Side-chain edits in a nanobody designed against an ANTAR domain-containing protein

The target was an ANTAR domain-containing protein from Ancylobacter.

Target sequence: MREHDEIVDAMAISLAQSTCDLADEREVALLLLSAGYDEREIADHRRQAVRLAAASRRTDSICAGLSGGAYG

Starting nanobody sequence: EVQLLESGGGEVQPGGSLRLSCAASGFTISDYYMSWYRQAPGKQREWVSTILRDGSTDYAESVKGRFTISRDNAKNTLYLQMSSLRAEDTAVYYCAAFYNDWSRGIIYSYWGQGTLVTVKP

A model of the two together, with the target as the first chain:
């Protein structure tokens, strides 16, 4: 499902690239509302998006150190 | 080697327009989520707009109706058309590319160096 996959990915990107405390459900919901997601989209996808964002934050640090050149 | 190179920044009067470009190399931009972010002095980096792999677009509320994200897949270039510019739009604008490695469940991110947009008071 391309639309479903892209919504979760887009949410995860928004969360990962923010300073949001991913454990704070209220802060997560407010960030996603401000990014233009409606309450139904958030309810349906936020848990998946948070897991993906958390993994991506951790790996981003590791990959940036290992890859070295992606960011210039 | 993945590279993103922004251009098109400069000084502009309130109400003016600018078009930013982001030339990508080392990957195909239509396979990635492509975004613009901005950072004003003393503030946190702020999401501006994203174009999804299927071409659909999303915008931060503060820029809706004034900014348009687009891409030219033949030139492998991302654009941000900015109009009705305001002083609060002054910032360094960054191009970003995000790739979901579904086999690992990880999104990788790549960033340009930024281009400065100054809206004079």
């Amino acid at each position: 499902m391309r639309e479903h996959d892209e919504i979760v990915d887009a949410m995860a990107i928004s969360l990962a690239q923010s300073t949001c405390d991913l454990a704070d459900e209220r802060e997560v919901a407010l960030l996603l509302l401000s990014a233009g997601y409606d309450e139904r989209e958030i309810a349906d996808h936020r848990r998946q998006a948070v897991r993906l964002a958390a993994a991506s934050r951790r790996t981003d640090s590791i990959c940036a150190g290992l890859s070295g050149g992606a960011y210039g | 080697e993945v590279q993103l190179l922004e251009s098109g920044g400069g000084e502009v009067q309130p109400g003016g327009s600018l078009r930013l470009s982001c030339a990508a190399s080392g990957f195909t931009i239509s396979d990635y989520y492509m975004s613009w972010y901005r950072q004003a002095p003393g503030k946190q980096r702020e999401w501006v707009s994203t174009i999804l792999r299927d071409g659909s677009t999303d915008y931060a509320e503060s820029v809706k109706g004034r900014f348009t994200i687009s891409r030219d897949n033949a030139k492998n270039t991302l654009y941000l058309q900015m109009s009705s510019l305001r002083a609060e739009d002054t910032a360094v604008y960054y191009c970003a590319a995000f790739y979901n490695d579904w086999s690992r469940g990880i999104i990788y991110s790549y960033w340009g160096q930024g281009t400065l947009v100054t809206v004079k008071p």

Every structure and binding outcome described here came from computation, and none was measured in an experiment.

Round 1 changed the binder's tyrosine 33 to asparagine in CDR1, and leucine 52 to arginine and arginine 53 to asparagine in CDR2 (numbered sequentially along the chain). Predicted affinity fell sharply. Tyr33 had lain against target Glu6, Asp9 and Ile13, binder Leu52 had touched Glu6, and Arg53 had formed salt bridges with both acids. The variant could not be placed reliably, and the blame could not be divided among the edits.

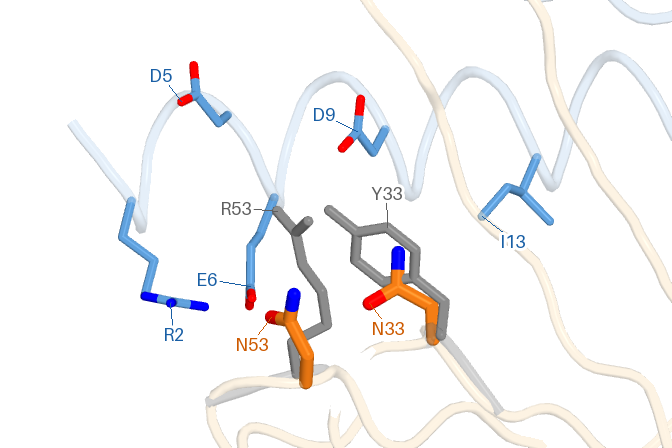
Tyrosine 33 to asparagine and arginine 53 to asparagine, overlaid on the earlier pose, with old side chains gray, new ones orange and target residues, including Glu6, Asp9 and Ile13, blue. Dashes in these pictures mark polar contacts in a single prediction; only those that persist from model to model count as bonds in the text.

Round 2 returned to the starting design and changed phenylalanine 98 to leucine in CDR3. This was predicted to be strongly deleterious. The ring had rested on target Ile13 and Gln17, and without it no dependable pose emerged. Leucine, though hydrophobic, may have been too small to cover that surface.

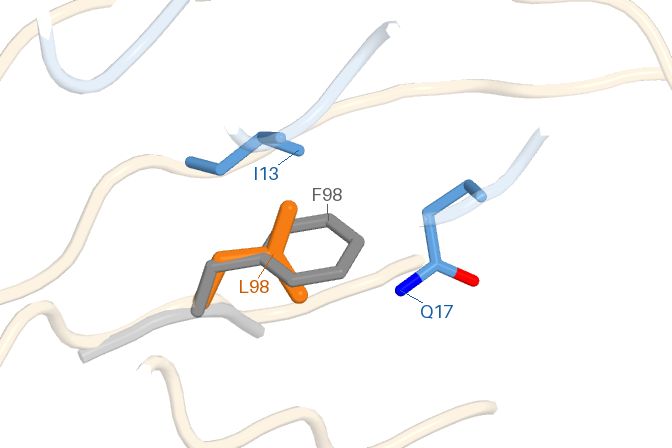
Phenylalanine 98 to leucine, beside target Ile13 and Gln17.

Round 3 combined tyrosine 33 to valine with arginine 53 to asparagine, and predicted binding was greatly reduced. The pose became uncertain even with binder Leu52 intact. Valine could not supply tyrosine's hydrogen bond to target Asp9, nor asparagine a salt bridge, so the acidic patch probably lost useful partners.

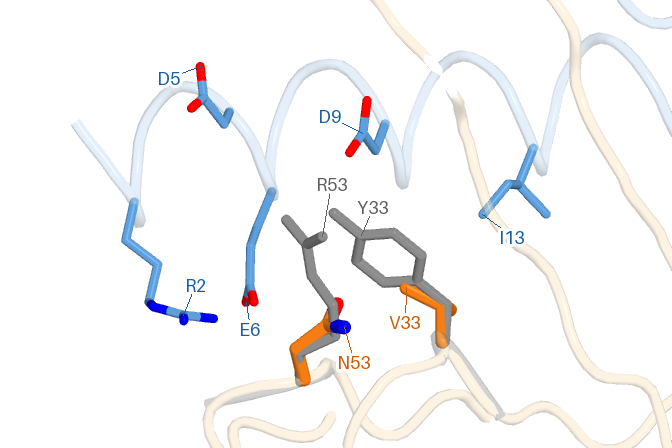
Tyrosine 33 to valine and arginine 53 to asparagine, overlaid on the earlier pose near target Glu6, Asp9 and Ile13.

In round 4, phenylalanine 98 to tryptophan and tyrosine 110 to phenylalanine, both in CDR3, gave much lower predicted affinity. No trustworthy pose was found. Binder Tyr110 had made no consistent target contact, which suggested, without proof, that the larger ring at 98 fitted poorly against target Ile13 and Gln17.

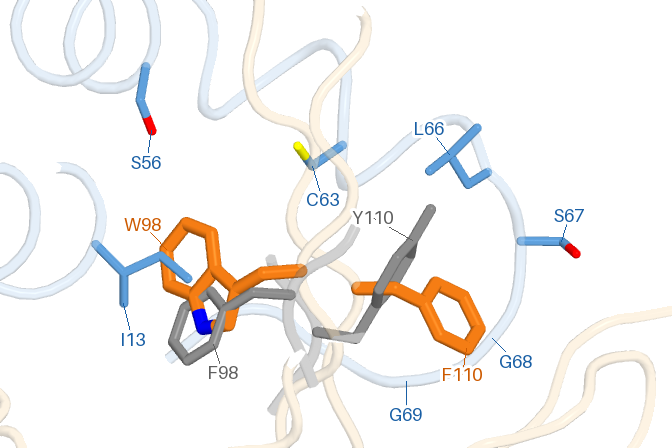
Phenylalanine 98 to tryptophan and tyrosine 110 to phenylalanine, with target residues including Ile13, Ser56 and Cys63.

Round 5 changed leucine 52 to phenylalanine and aspartate 54 to serine in CDR2, and isoleucine 106 to arginine in CDR3. Predicted affinity rose. Phe52 reached target Arg2 and Ala10 as well as Glu6. Ser54 replaced a negative charge close to target Glu6 with a hydrogen bond, while Arg106 kept the contact with target Thr59 and added a salt bridge to Asp60. The pose shifted, and binder Arg53 traded its salt bridge with target Glu6 for one with Asp5. Better charge matching plausibly helped, although no edit was tested alone. All three were carried forward in the best design so far.

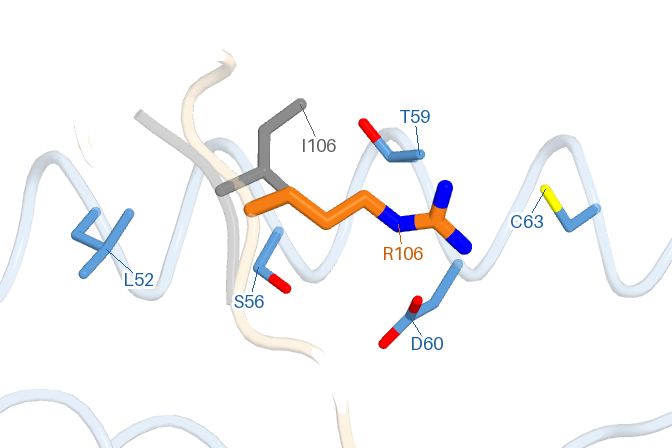
Isoleucine 106 to arginine, near target Thr59 and Asp60.

Round 6, glycine 105 to leucine in CDR3, was predicted to be beneficial. Glycine had made a backbone hydrogen bond with target Ser56, whereas leucine settled against target Arg51, Leu52 and Ala55. Covering this stretch of helix apparently outweighed the loss of binder Arg53's salt bridge to target Asp5. The edit was kept.

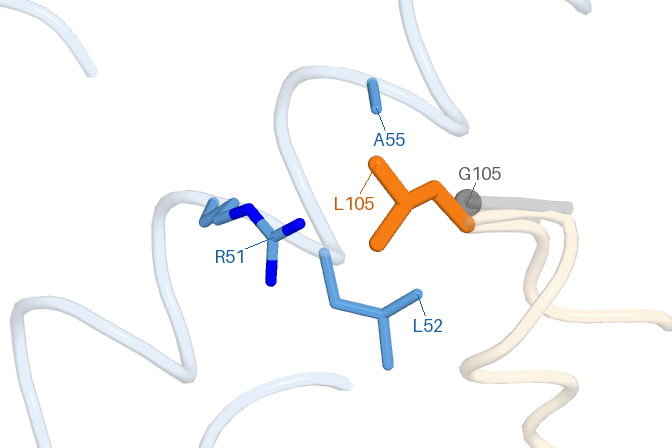
Glycine 105 to leucine, beside target Arg51, Leu52 and Ala55.

Round 7 changed asparagine 100 to tyrosine in CDR3, and predicted affinity fell steeply. Asn100 had hydrogen-bonded to both the side chain and backbone of target Asp9 while touching target Ile13 and Leu52. A bulky ring probably could not reproduce that close polar fit, and the variant had no convincing pose.

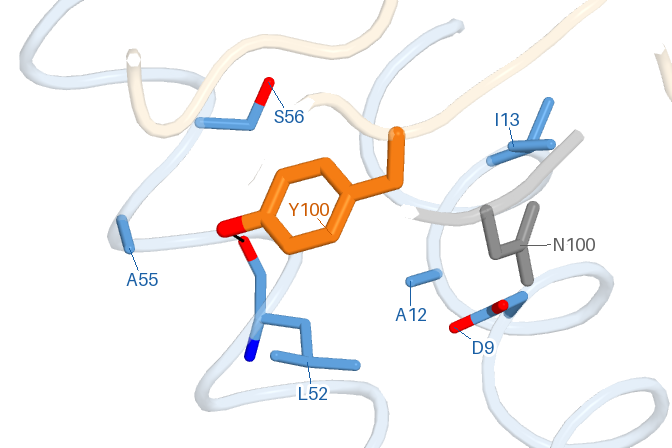
Asparagine 100 to tyrosine, near target Asp9, Ile13 and Leu52.

In round 8, leucine 105 to isoleucine and isoleucine 107 to valine left predicted binding greatly reduced. Ile107, also in CDR3, had nestled among target Ala12, Ile13, Leu52 and Ser56. Shortening it or moving the branch at 105 may have spoiled the packing, but the pose was too uncertain to tell.

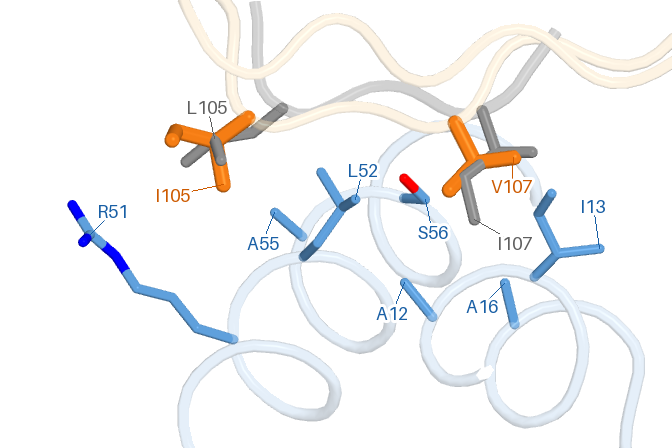
Leucine 105 to isoleucine and isoleucine 107 to valine, near target Ala12, Ile13, Leu52 and Ala55.

Round 9 changed phenylalanine 52 to leucine, its starting identity, and tyrosine 59 to arginine, both in CDR2. Predicted binding was improved. The ring had by then been touching target Glu6 and Ala10, and leucine touched Arg2 and Glu6. Neither residue at binder position 59 made a lasting target contact, so the contacts did not clearly explain the gain. Both edits passed into the best design so far.

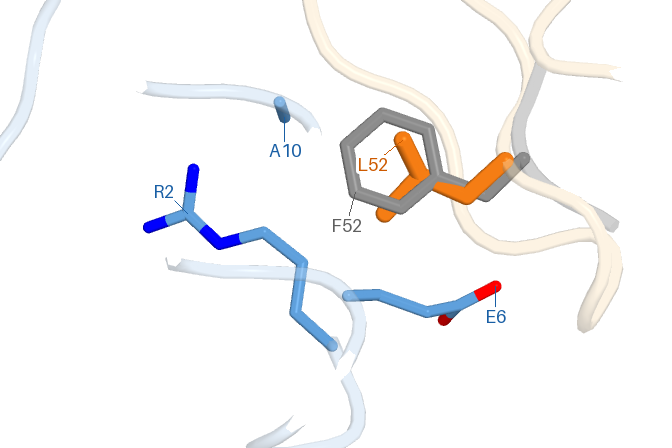
Phenylalanine 52 to leucine, beside target Arg2, Glu6 and Ala10.

Round 10 brought together arginine 53 to glutamine, serine 56 to aspartate and phenylalanine 98 to leucine. Predicted affinity was far lower, with no reliable pose. Arg53 had been pairing with target Asp5 and Asp9, and binder Ser56, in CDR2, had hydrogen-bonded to the backbone of target Met1. Making this loop more negative probably suited the nearby acids poorly, although leucine at 98 had already been damaging alone.

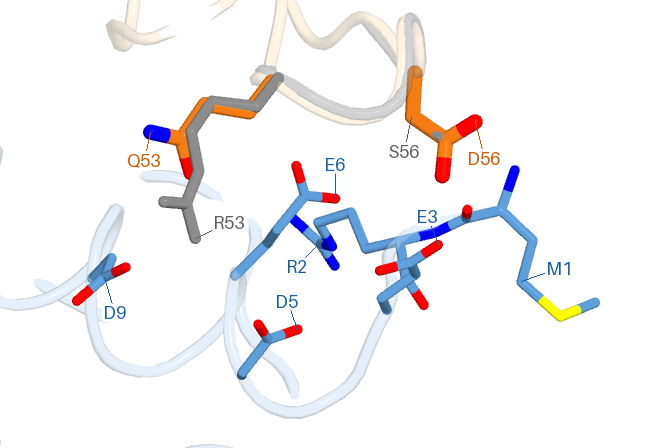
Arginine 53 to glutamine and serine 56 to aspartate, overlaid on the earlier pose near target Met1, Arg2, Asp5 and Asp9.

Round 11, aspartate 58 to tryptophan in CDR2 with isoleucine 107 to tryptophan, was predicted to be highly deleterious. The first edit removed the charge that had paired with target Arg2, and the second put a large ring where isoleucine had fitted against target Ile13 and Leu52. Either could have accounted for the lack of a well-defined pose.

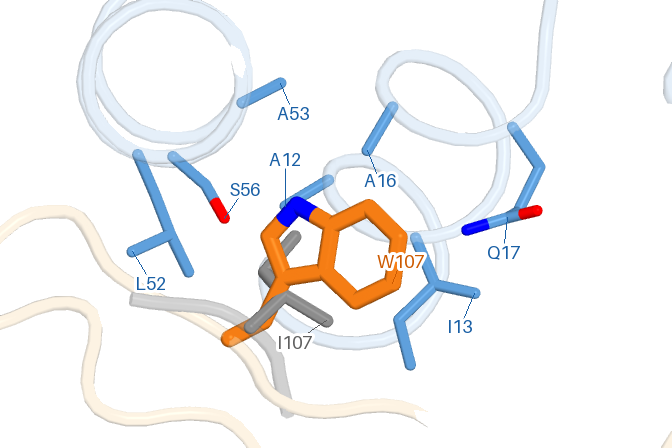
Isoleucine 107 to tryptophan, overlaid on the earlier pose near target Ala12, Ile13, Leu52 and Ser56.

In round 12, phenylalanine 98 to valine made predicted affinity fall sharply. Like leucine, valine left the binder without a credible placement, reinforcing the inference that target Ile13 and Gln17 suited a broad, flat phenyl ring better than a smaller aliphatic group.

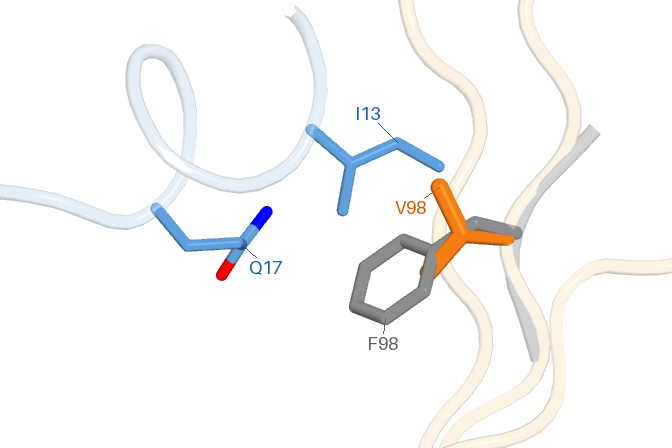
Phenylalanine 98 to valine, overlaid on the earlier pose beside target Ile13 and Gln17.

Round 13 changed serine 56 to tryptophan, which was predicted to be roughly neutral. Serine had touched target Arg2 and hydrogen-bonded to the Met1 backbone, while tryptophan lay against both residues. Packing seemed to compensate for the lost bond at this end of the target chain. The edit was not kept.

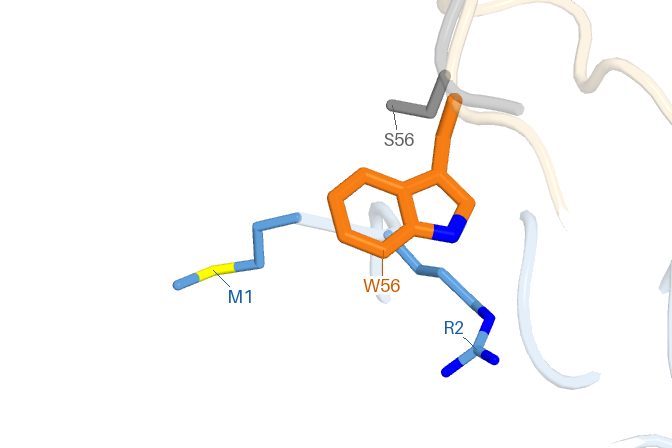
Serine 56 to tryptophan, beside target Met1 and Arg2.

Round 14 paired aspartate 101 to lysine with arginine 106 to glycine in CDR3. Predicted binding was severely reduced. Asp101 had only grazed target Leu52, and lysine found no stable partner. Glycine gave up arginine's contacts with target Thr59 and Asp60 and merely brushed the helix nearby. The pose shifted, and binder Asn100 lost part of its packing and hydrogen bonding. Losing Arg106 was the likelier cause, though it was not isolated.

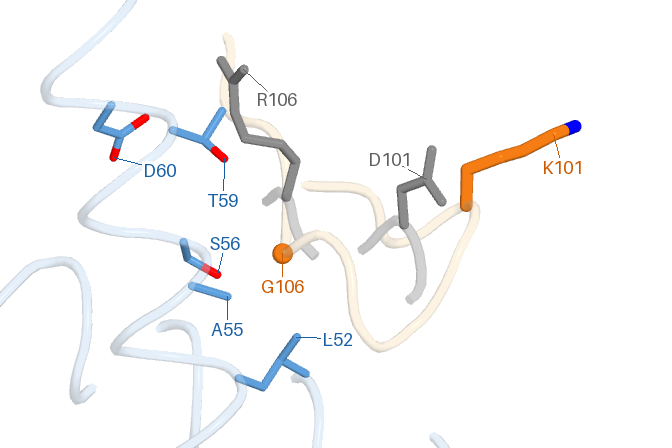
Aspartate 101 to lysine and arginine 106 to glycine, near target Leu52, Thr59 and Asp60.

In round 15, tyrosine 99 to arginine and tryptophan 102 to arginine, both in CDR3, gave much lower predicted affinity. Position 99 had no persistent target contact before or after. Trp102 had covered target Val8, Gln48 and Leu52 and hydrogen-bonded to Asp9. Arginine gained a salt bridge to Asp9 and a hydrogen bond to the target Asp5 backbone, but packed only against Val8, and binder Arg106 lost its salt bridge. The new polar contacts apparently could not replace the ring's broad coverage.

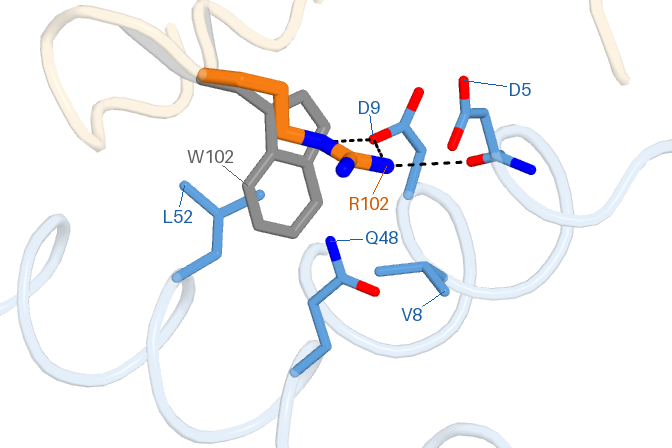
Tryptophan 102 to arginine, near target Val8, Asp9, Gln48 and Leu52.

Round 16 changed isoleucine 107 to leucine, and predicted affinity fell by a large margin. Leucine retained the backbone hydrogen bond to target Ser56 and the contact with Ile13, but no longer packed against target Ala12, Leu52 or Ser56. Binder Arg106 also lost its salt bridge to target Asp60. Since the exchanged side chains were isomers, shape seemed to be the deciding factor.

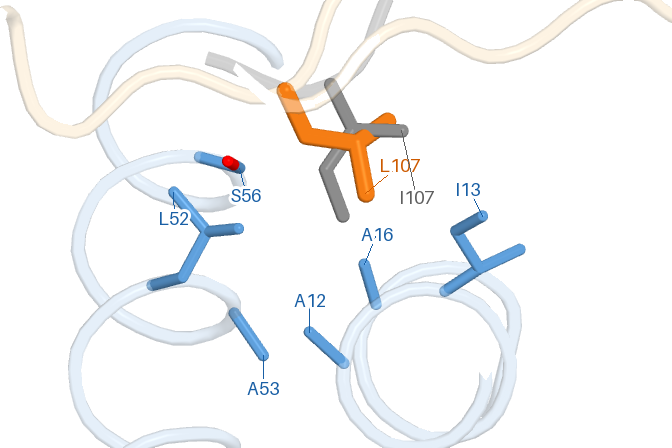
Isoleucine 107 to leucine, among target Ala12, Ile13, Leu52 and Ser56.

Round 17, tyrosine 33 to tryptophan with leucine 52 to asparagine, was predicted to be deleterious. Tryptophan added contact with target Ala10 but lost the hydrogen bond to Asp9. Asparagine exchanged packing against target Arg2 and Glu6 for a hydrogen bond to Glu6, while the backbones of binder Arg53 and Ser54 lost theirs to that residue. The disrupted bonding probably cost more than the new contacts returned.

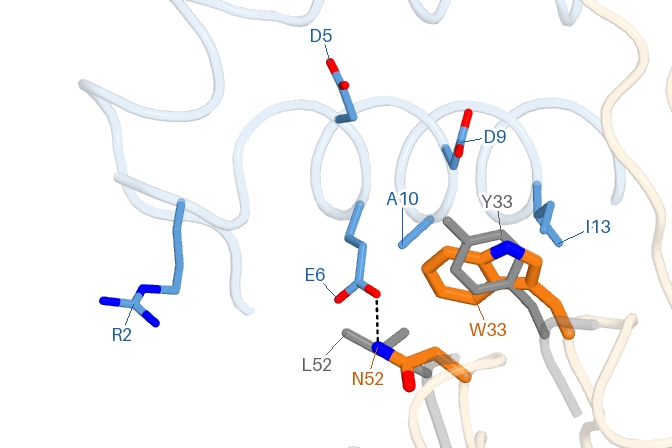
Tyrosine 33 to tryptophan and leucine 52 to asparagine, near target Glu6, Asp9, Ala10 and Ile13.

The best design overall came from round 9, with a confidently modelled interface and far higher predicted affinity than the start. Its net edits were aspartate 54 to serine, tyrosine 59 to arginine, glycine 105 to leucine and isoleucine 106 to arginine.

Final sequence: EVQLLESGGGEVQPGGSLRLSCAASGFTISDYYMSWYRQAPGKQREWVSTILRSGSTDRAESVKGRFTISRDNAKNTLYLQMSSLRAEDTAVYYCAAFYNDWSRLRIYSYWGQGTLVTVKP

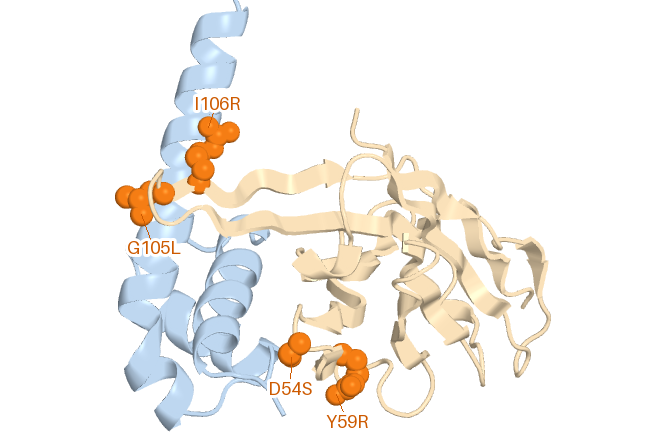
The final complex, with the target pale blue, the binder pale orange and side chains that differ from the start as orange spheres.

Against the target's acidic Asp5, Glu6 and Asp9, the predictions favored positive charge and hydrogen bonding, supplied by binder Tyr33, Arg53, Ser54 and a compact Asn100. They also favored designs pairing binder Arg106 with target Asp60 and binder Asp58 with target Arg2. Around target Ile13 and Leu52, they favored closely fitted hydrophobic side chains: phenylalanine at binder position 98, tryptophan at 102, leucine at 105 and specifically isoleucine at 107. Binder position 56 tolerated either serine or tryptophan.

The clearest things to avoid were smaller aliphatic residues at 98, a bulky ring at 100 and altered branching at 107. Combined edits argued, less directly, against an acid at 54 and against giving up Tyr33, Trp102 or the arginines at 53 and 106.